# Nanobody mutations against an Asanoa TfoX N-terminal domain protein

The nanobody covered a mostly helical surface of its target, a TfoX N-terminal domain-containing protein from Asanoa. One helix ran through the site, presenting small and nonpolar residues between long arginine side chains, while neighboring helices and loops supplied acidic groups and exposed backbone. Every structure and binding effect described here was a computational prediction, not a measurement.

Target sequence: MVRDEGLATQVRELVAGDPGVDERRMFGSLIFMVDGNMACGVRDDGLLVRVGKEATEAALAEPHVTPFEMGGGRRPGGWVVVGPAGLASEAALRDWVGRGVAYARTLPAK

Starting nanobody: QLQLQESGPGLVKPSETLSLTCTVSGGSVLKVFYSWGWIRQPPGKGLEWIGHIFYLGLTKYNPSLENRVTISVDTSKNQFSLKLSSVTAADTAVYYCARGSVLRGRIDHRGQGTLVTVSS

A model of the two together, with the target as the first chain:
Amino acid sequence: MVRDEGLATQVRELVAGDPGVDERRMFGSLIFMVDGNMACGVRDDGLLVRVGKEATEAALAEPHVTPFEMGGGRRPGGWVVVGPAGLASEAALRDWVGRGVAYARTLPAK
Amino acid sequence: QLQLQESGPGLVKPSETLSLTCTVSGGSVLKVFYSWGWIRQPPGKGLEWIGHIFYLGLTKYNPSLENRVTISVDTSKNQFSLKLSSVTAADTAVYYCARGSVLRGRIDHRGQGTLVTVSS
Repeated sequence: MVRDEGLATQVRELVAGDPGVDERRMFGSLIFMVDGNMACGVRDDGLLVRVGKEATEAALAEPHVTPFEMGGGRRPGGWVVVGPAGLASEAALRDWVGRGVAYARTLPAK
Repeated sequence: QLQLQESGPGLVKPSETLSLTCTVSGGSVLKVFYSWGWIRQPPGKGLEWIGHIFYLGLTKYNPSLENRVTISVDTSKNQFSLKLSSVTAADTAVYYCARGSVLRGRIDHRGQGTLVTVSS
């Protein structure tokens, strides 16, 4: 059933039909690429979303949103993690994926 | 049902600013998964993308026009607009407003178009 499918399947269905969208698995995360730019990623702890540096502070103020931290404690600007409670509805998931994809579409293609 | 309606002057003098508004009904300009944009077709030529505006005011413009173009959203009126400065006869075209699907990466609705003539 669709609701019993993993987060990755739901994101895939939201972006289906765009030939510019690719998936890459990196370090146990599934990253969705838009024209060669990372847009969002499926993680065990939620959804990694590229919101851009200007939108990061506002996004972090929303419920269930935490900073993205890489190994060594580095925090690349413009990324947030949305926990499962922030993705509880299809509308919330679509909104967060939309933010990451919209930002990626503003970047030069790679 | 979603409707996009272009409005603005049909005649603009050279060196002035072309200003168009698109009124959106049957949908909201505030949805993250839509972008709002402008395309044009000069007489006898193909369609040319002008640009799009995304949520939070993020924009992407055609590089050939980016120094002269501004696209903005007025959420209180459910409208978005085009300003193209320093126009010449080459800017004469039919102008269309459009909604793009962010998640699908394509236009999913287009207005009827309005002719703008640049003439002295």

Numbering runs sequentially along each chain, without an antibody numbering scheme. Initially, the binder met the target through Val32 and Phe33 in CDR1, Phe54, Tyr55, Leu58 and Lys60 in CDR2, and Val102, Leu103 and Arg104 in CDR3. Each candidate was built from and compared with the current lead, the best design up to that point.

## V102T

Swapping in V102T gave a far weaker predicted binder. In CDR3, Val102 had rested against the target's Val101 and Ala102, its backbone hydrogen-bonding to target Arg105. The mutant could not be placed reliably. Threonine is nearly valine's shape but replaces a methyl with a hydroxyl, so polarity in a nonpolar contact was the likely problem.

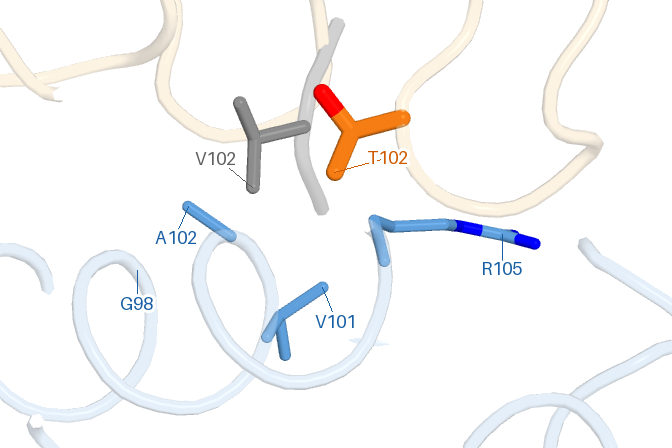
V102T, with the old side chain in gray, the new in orange, and target Gly98, Val101, Ala102 and Arg105 in blue. Only one of the repeated predictions is pictured each time, with dashes for its possible hydrogen bonds; only those that persist from model to model count as bonds in the text.

## F33N/V102N

The computed verdict on F33N/V102N was strongly detrimental. Binder Phe33 had leaned on target Arg94, and binder Val102 on the central helix. With asparagine at both positions, no dependable complex emerged. Losing hydrophobic surface probably hurt, but the two mutations' shares could not be separated.

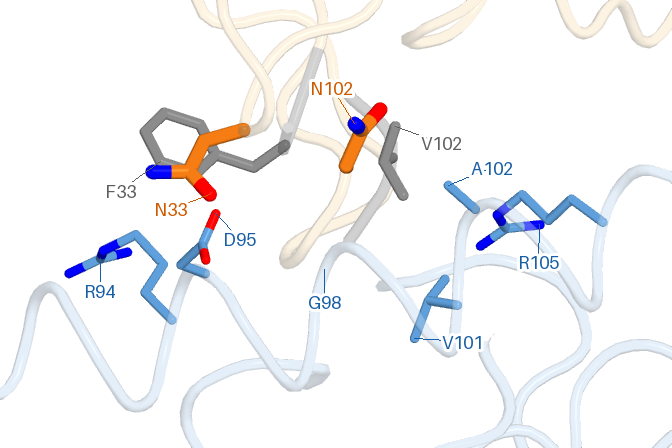
F33N/V102N near target Arg94, Val101, Ala102 and Arg105.

## Y55D/L56F

The outcome of Y55D/L56F was a large predicted loss of binding. In CDR2, Tyr55 had covered target Arg99 and Ala102, whereas Leu56 only grazed target Ala55. The candidate's placement was uncertain. Exchanging a ring for a short acid, adding bulk next door, or both could have been responsible.

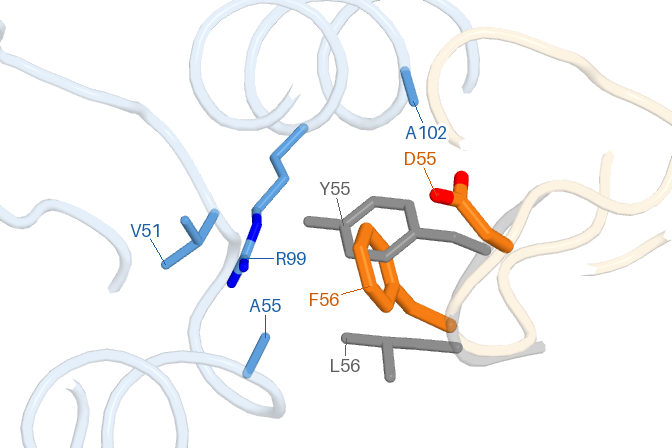
Y55D/L56F laid onto the earlier pose, with target Val51, Ala55, Arg99 and Ala102.

## L56V/R106L

The L56V/R106L mutant was expected to bind far less avidly than the current lead. Binder Leu56 and Arg106 had merely brushed target Ala55 and Gly17, respectively, yet the mutant found no convincing position. Such marginal contacts did not explain the loss.

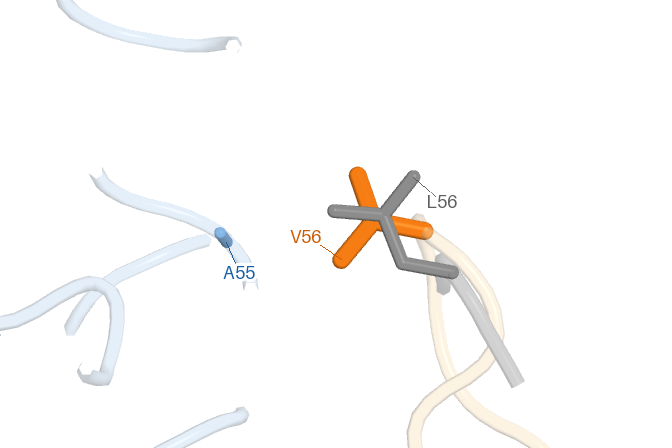
The L56V mutation beside target Ala55.

## F54T

The short version for F54T was much worse predicted binding. The binder's Phe54 ring had spanned target Ala102, Arg105 and Thr106, and without it the binding geometry was unresolved. Threonine was probably too small and polar to cover that turn of helix.

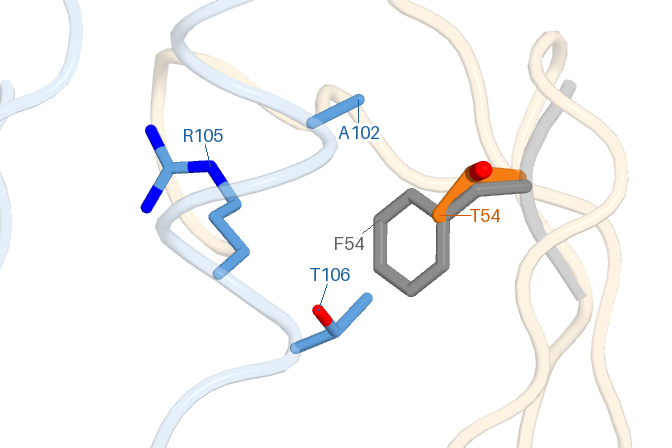
F54T laid onto the earlier pose, with target Ala102, Arg105 and Thr106.

## Y55F

The bottom line on Y55F was far poorer modelled binding. Phenylalanine retained the ring that binder Tyr55 had laid against target Arg99 and Ala102, yet no trustworthy arrangement resulted. The hydroxyl apparently mattered, although it had shown no hydrogen bond to the target that would explain why.

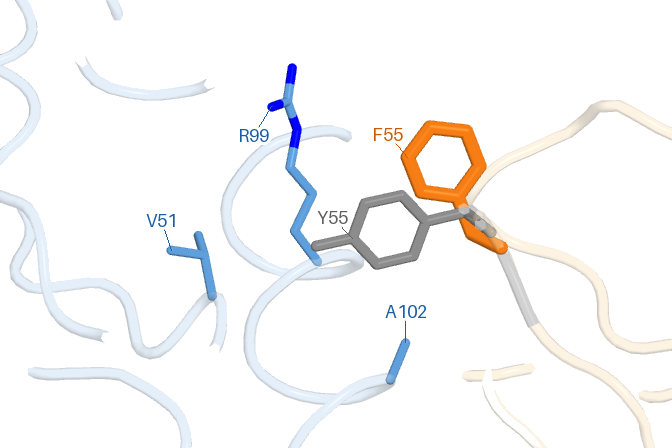
Y55F with target Val51, Arg99 and Ala102.

## V32K

With V32K swapped in, the nanobody ended up a weaker predicted binder. Its Val32 had sat against target Gly98 and Arg99, whereas Lys32 formed a salt bridge with target Asp95. Binder Phe33 picked up target Gly98, but CDR2 loosened: Phe54 lost target Ala102, Tyr55 lost target Arg99, and Leu58 lost target Tyr103. The new charge pair seemingly did not repay the lost packing.

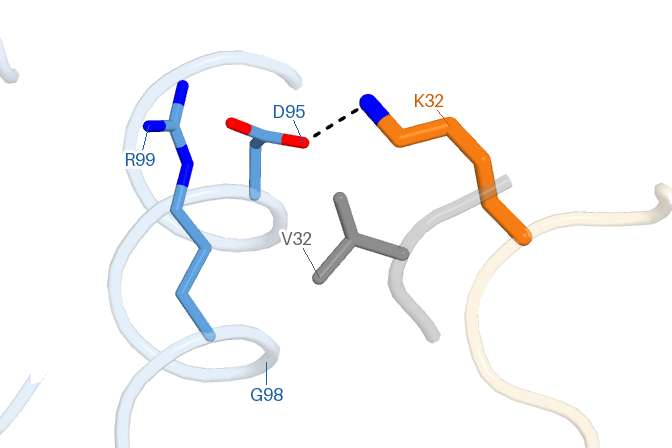
V32K with target Asp95, Gly98 and Arg99.

## G105K

For G105K, the predicted verdict was severely detrimental. Gly105 in CDR3 had lightly touched target Asp18 and Arg105, and the lysine variant had no well-defined binding mode. Glycine fits tight spaces and allows unusual backbone angles, either of which the loop may have needed.

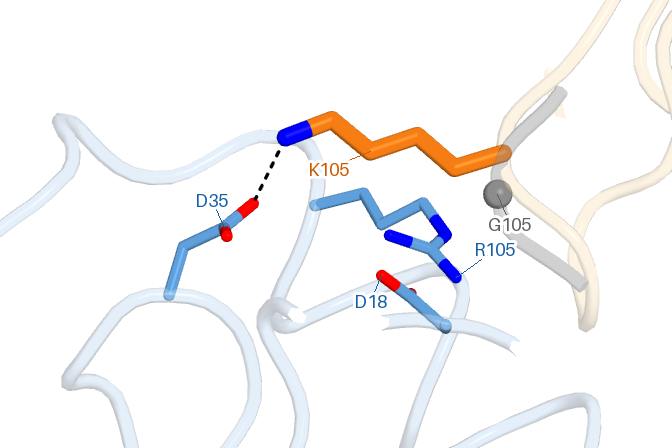
G105K with target Asp18, Asp35 and Arg105.

## S101L

The outcome of S101L was a predicted gain in binding, and this candidate replaced the starting design as the current lead. Neither serine nor leucine at this CDR3 position touched the target consistently, so contacts did not explain the gain. One possibility is that leucine steadied the loop carrying binder Val102 and Leu103.

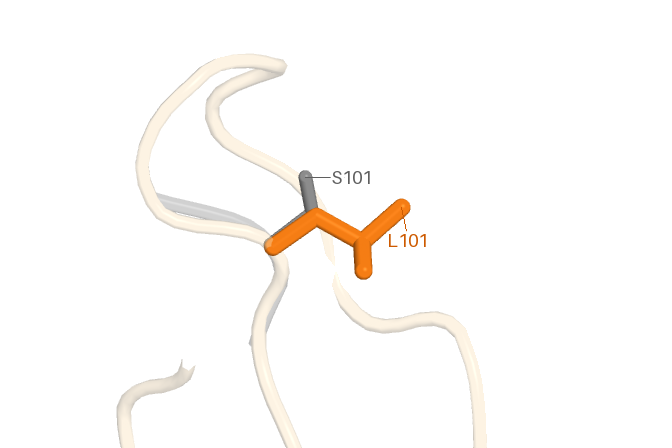
S101L, with no target residue close enough to draw.

## V32K on the S101L background

This V32K mutant was expected to bind far less avidly than the current lead. Binder Val32 had been nestled against target Asp95, Gly98 and Arg99, and lysine left the nanobody without a reliable placement. Both tests suggested that a compact side chain suited this close approach to the helix better than a long, charged one.

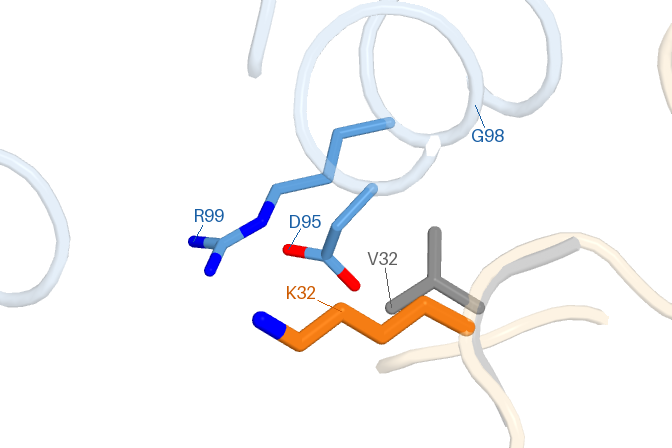
V32K laid onto the earlier pose, with target Asp95, Gly98 and Arg99.

## F33L

In short, F33L gave much better predicted binding, and it joined S101L in the current lead. Binder Leu33 lay against target Arg94 just as phenylalanine had, while binder Val102 gained contact with target Gly98. Arginine's hydrocarbon stem offers a packing surface, and the smaller leucine may have used it while letting CDR3 settle closer.

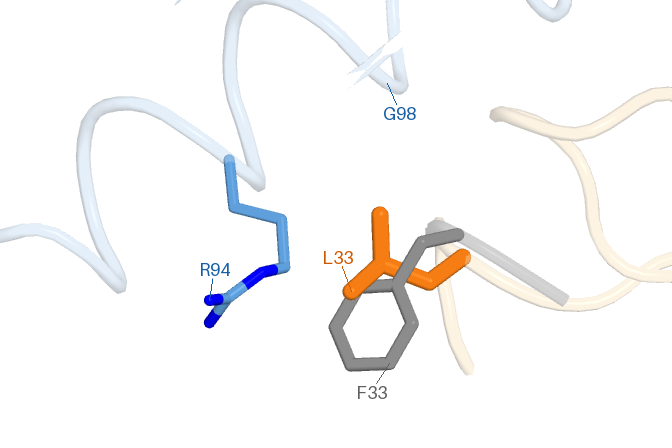
F33L with target Arg94 and Gly98.

## L30G/L58R

The bottom line on L30G/L58R was improved computed binding, and both mutations were carried forward. Position 30 in CDR1 had no persistent target contact before or after. Binder Arg58 kept leucine's packing against target Tyr103 and Thr106, adding a salt bridge to target Glu54 and a hydrogen bond to the backbone of target Val51. Binder Arg104 also gained a hydrogen bond to the backbone of target Leu14.

Arginine can pack with its stem while its charged tip reaches polar partners. That chemistry plausibly suited the site, but neither mutation was tested alone, so the credit belonged to the pair.

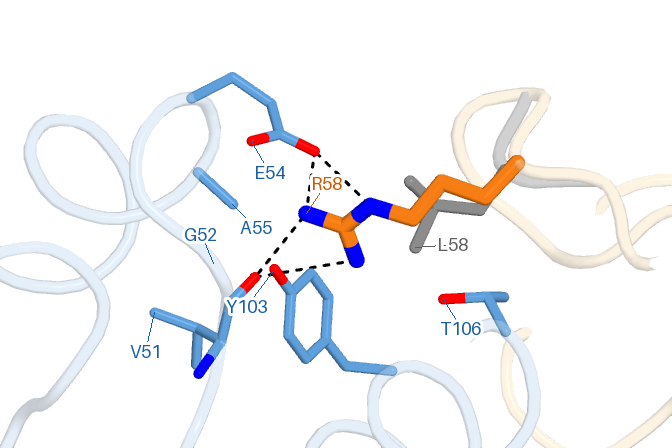
L58R with target Val51, Glu54, Tyr103 and Thr106.

## Y55H/L103T

Introducing Y55H/L103T left a much weaker binder in the prediction. Binder Leu103 had nestled among target Leu14, Arg94, Val97, Gly98 and Val101, while binder Tyr55 covered target Arg99 and Ala102. No credible complex remained. Threonine seemed poorly matched to that largely hydrophobic pocket, although the earlier sensitivity of Tyr55 made histidine a suspect too.

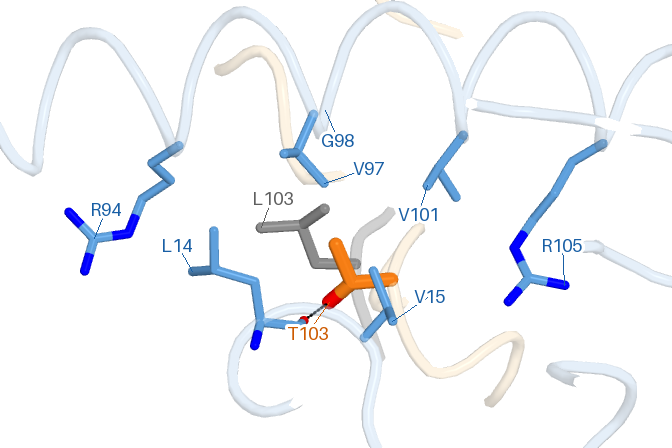
L103T among target Leu14, Arg94, Val97, Gly98 and Val101.

## F54H

The modelled verdict on F54H was heavily detrimental. Binder His54 kept no steady hold on target Ala102, Arg105 or Thr106. Elsewhere, binder Arg58 lost its salt bridge to target Glu54, and binder Arg104 lost its hydrogen bonds to the backbone of target Glu13 and Leu14. A smaller, more polar ring apparently could not stand in for phenylalanine.

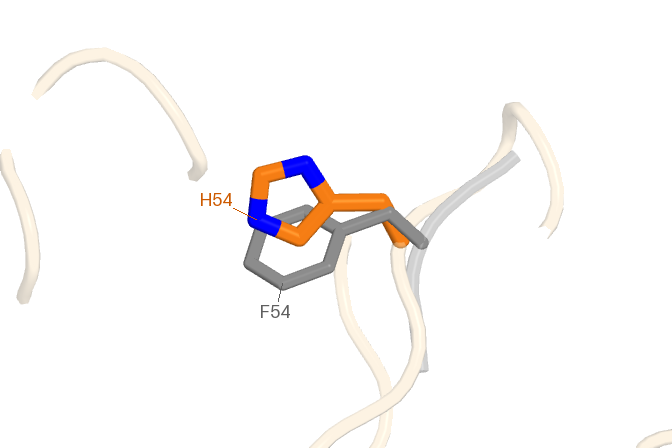
F54H, with the old binder laid onto the new pose and no target residue close enough to draw.

## F54Y

The outcome of F54Y was no real change in predicted binding, so the current lead kept phenylalanine. Binder Tyr54 preserved the contacts with target Ala102, Arg105 and Thr106, although binder Arg58 lost its salt bridge to target Glu54. Alongside the threonine and histidine results, this suggested that a six-membered aromatic ring was the important feature.

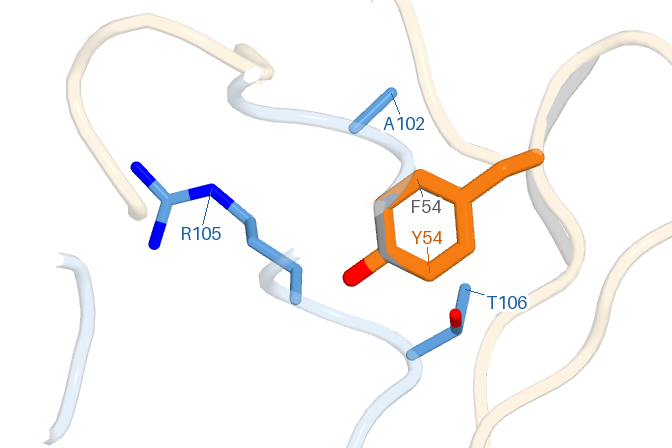
F54Y with target Ala102, Arg105 and Thr106.

## G105K on the L30G/F33L/L58R/S101L background

This G105K mutant was predicted to bind less avidly than the current lead. Where glycine had only skimmed target Asp18 and Arg105, binder Lys105 pressed against both and formed a salt bridge with target Asp35. However, it brought positive charge close to target Arg105, and binder Arg104 lost its hydrogen bonds to the backbone of target Glu13 and Leu14. Those costs probably outweighed the new attraction.

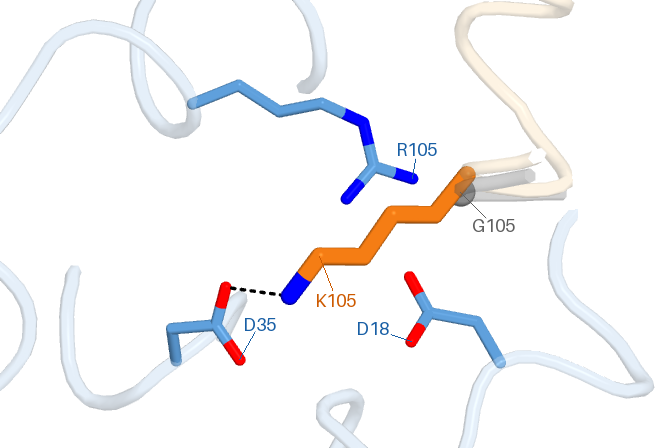
G105K beside target Asp18, Asp35 and Arg105.

## L103G/G105A

The short version for L103G/G105A was far worse expected binding. The mutations removed the binder side chain that had filled the pocket around target Leu14, Val97 and Val101, and added a methyl near target Asp18 and Arg105. The candidate could not be positioned with confidence. The emptied pocket was a plausible cause, though alanine may have contributed.

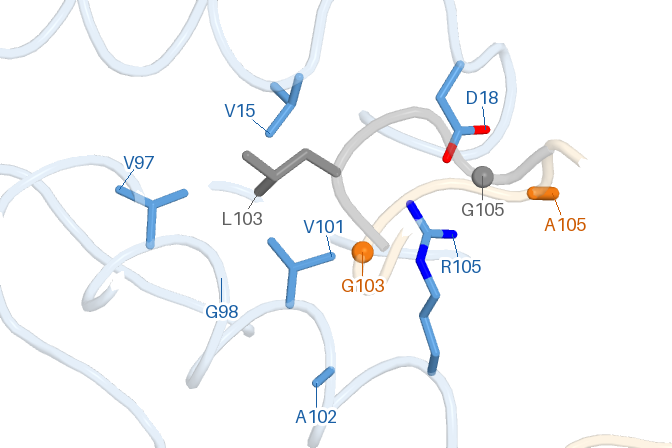
L103G/G105A laid onto the earlier pose, with target Asp18, Val97, Val101 and Arg105.

## L30G/F33L/L58R/S101L

The best design overall carried L30G/F33L/L58R/S101L. It had a confidently modelled interface and was predicted to bind far better than the starting nanobody.

Final sequence: QLQLQESGPGLVKPSETLSLTCTVSGGSVGKVLYSWGWIRQPPGKGLEWIGHIFYLGRTKYNPSLENRVTISVDTSKNQFSLKLSSVTAADTAVYYCARGLVLRGRIDHRGQGTLVTVSS

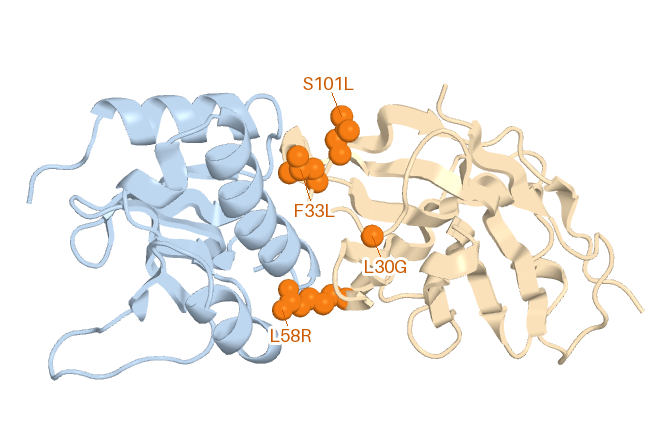
The whole final complex, with the target in pale blue, the binder in pale orange, and side chains that differ from the start as orange spheres.

## What the predictions favored

The predictions favored nonpolar packing along the target's central helix: compact valines at binder positions 32 and 102, leucine over phenylalanine at 33, phenylalanine or tyrosine at 54, and tyrosine at 55. Binder Leu103 filled the hydrophobic pocket, although it was only ever mutated alongside another residue.

Around that core, the favored binder reached target Glu54 with Arg58, introduced together with Gly30, and hydrogen-bonded to target backbone through Arg58, Lys60 and Arg104. Its Leu101 and Gly105 were preferred despite little or no direct contact.

The predictions argued against small or polar replacements in the packing core, removing the hydroxyl of binder Tyr55, and the L56V/R106L pair. They also disfavored lysine at binder position 32 or 105, where a new salt bridge, when it formed, came at the expense of existing contacts.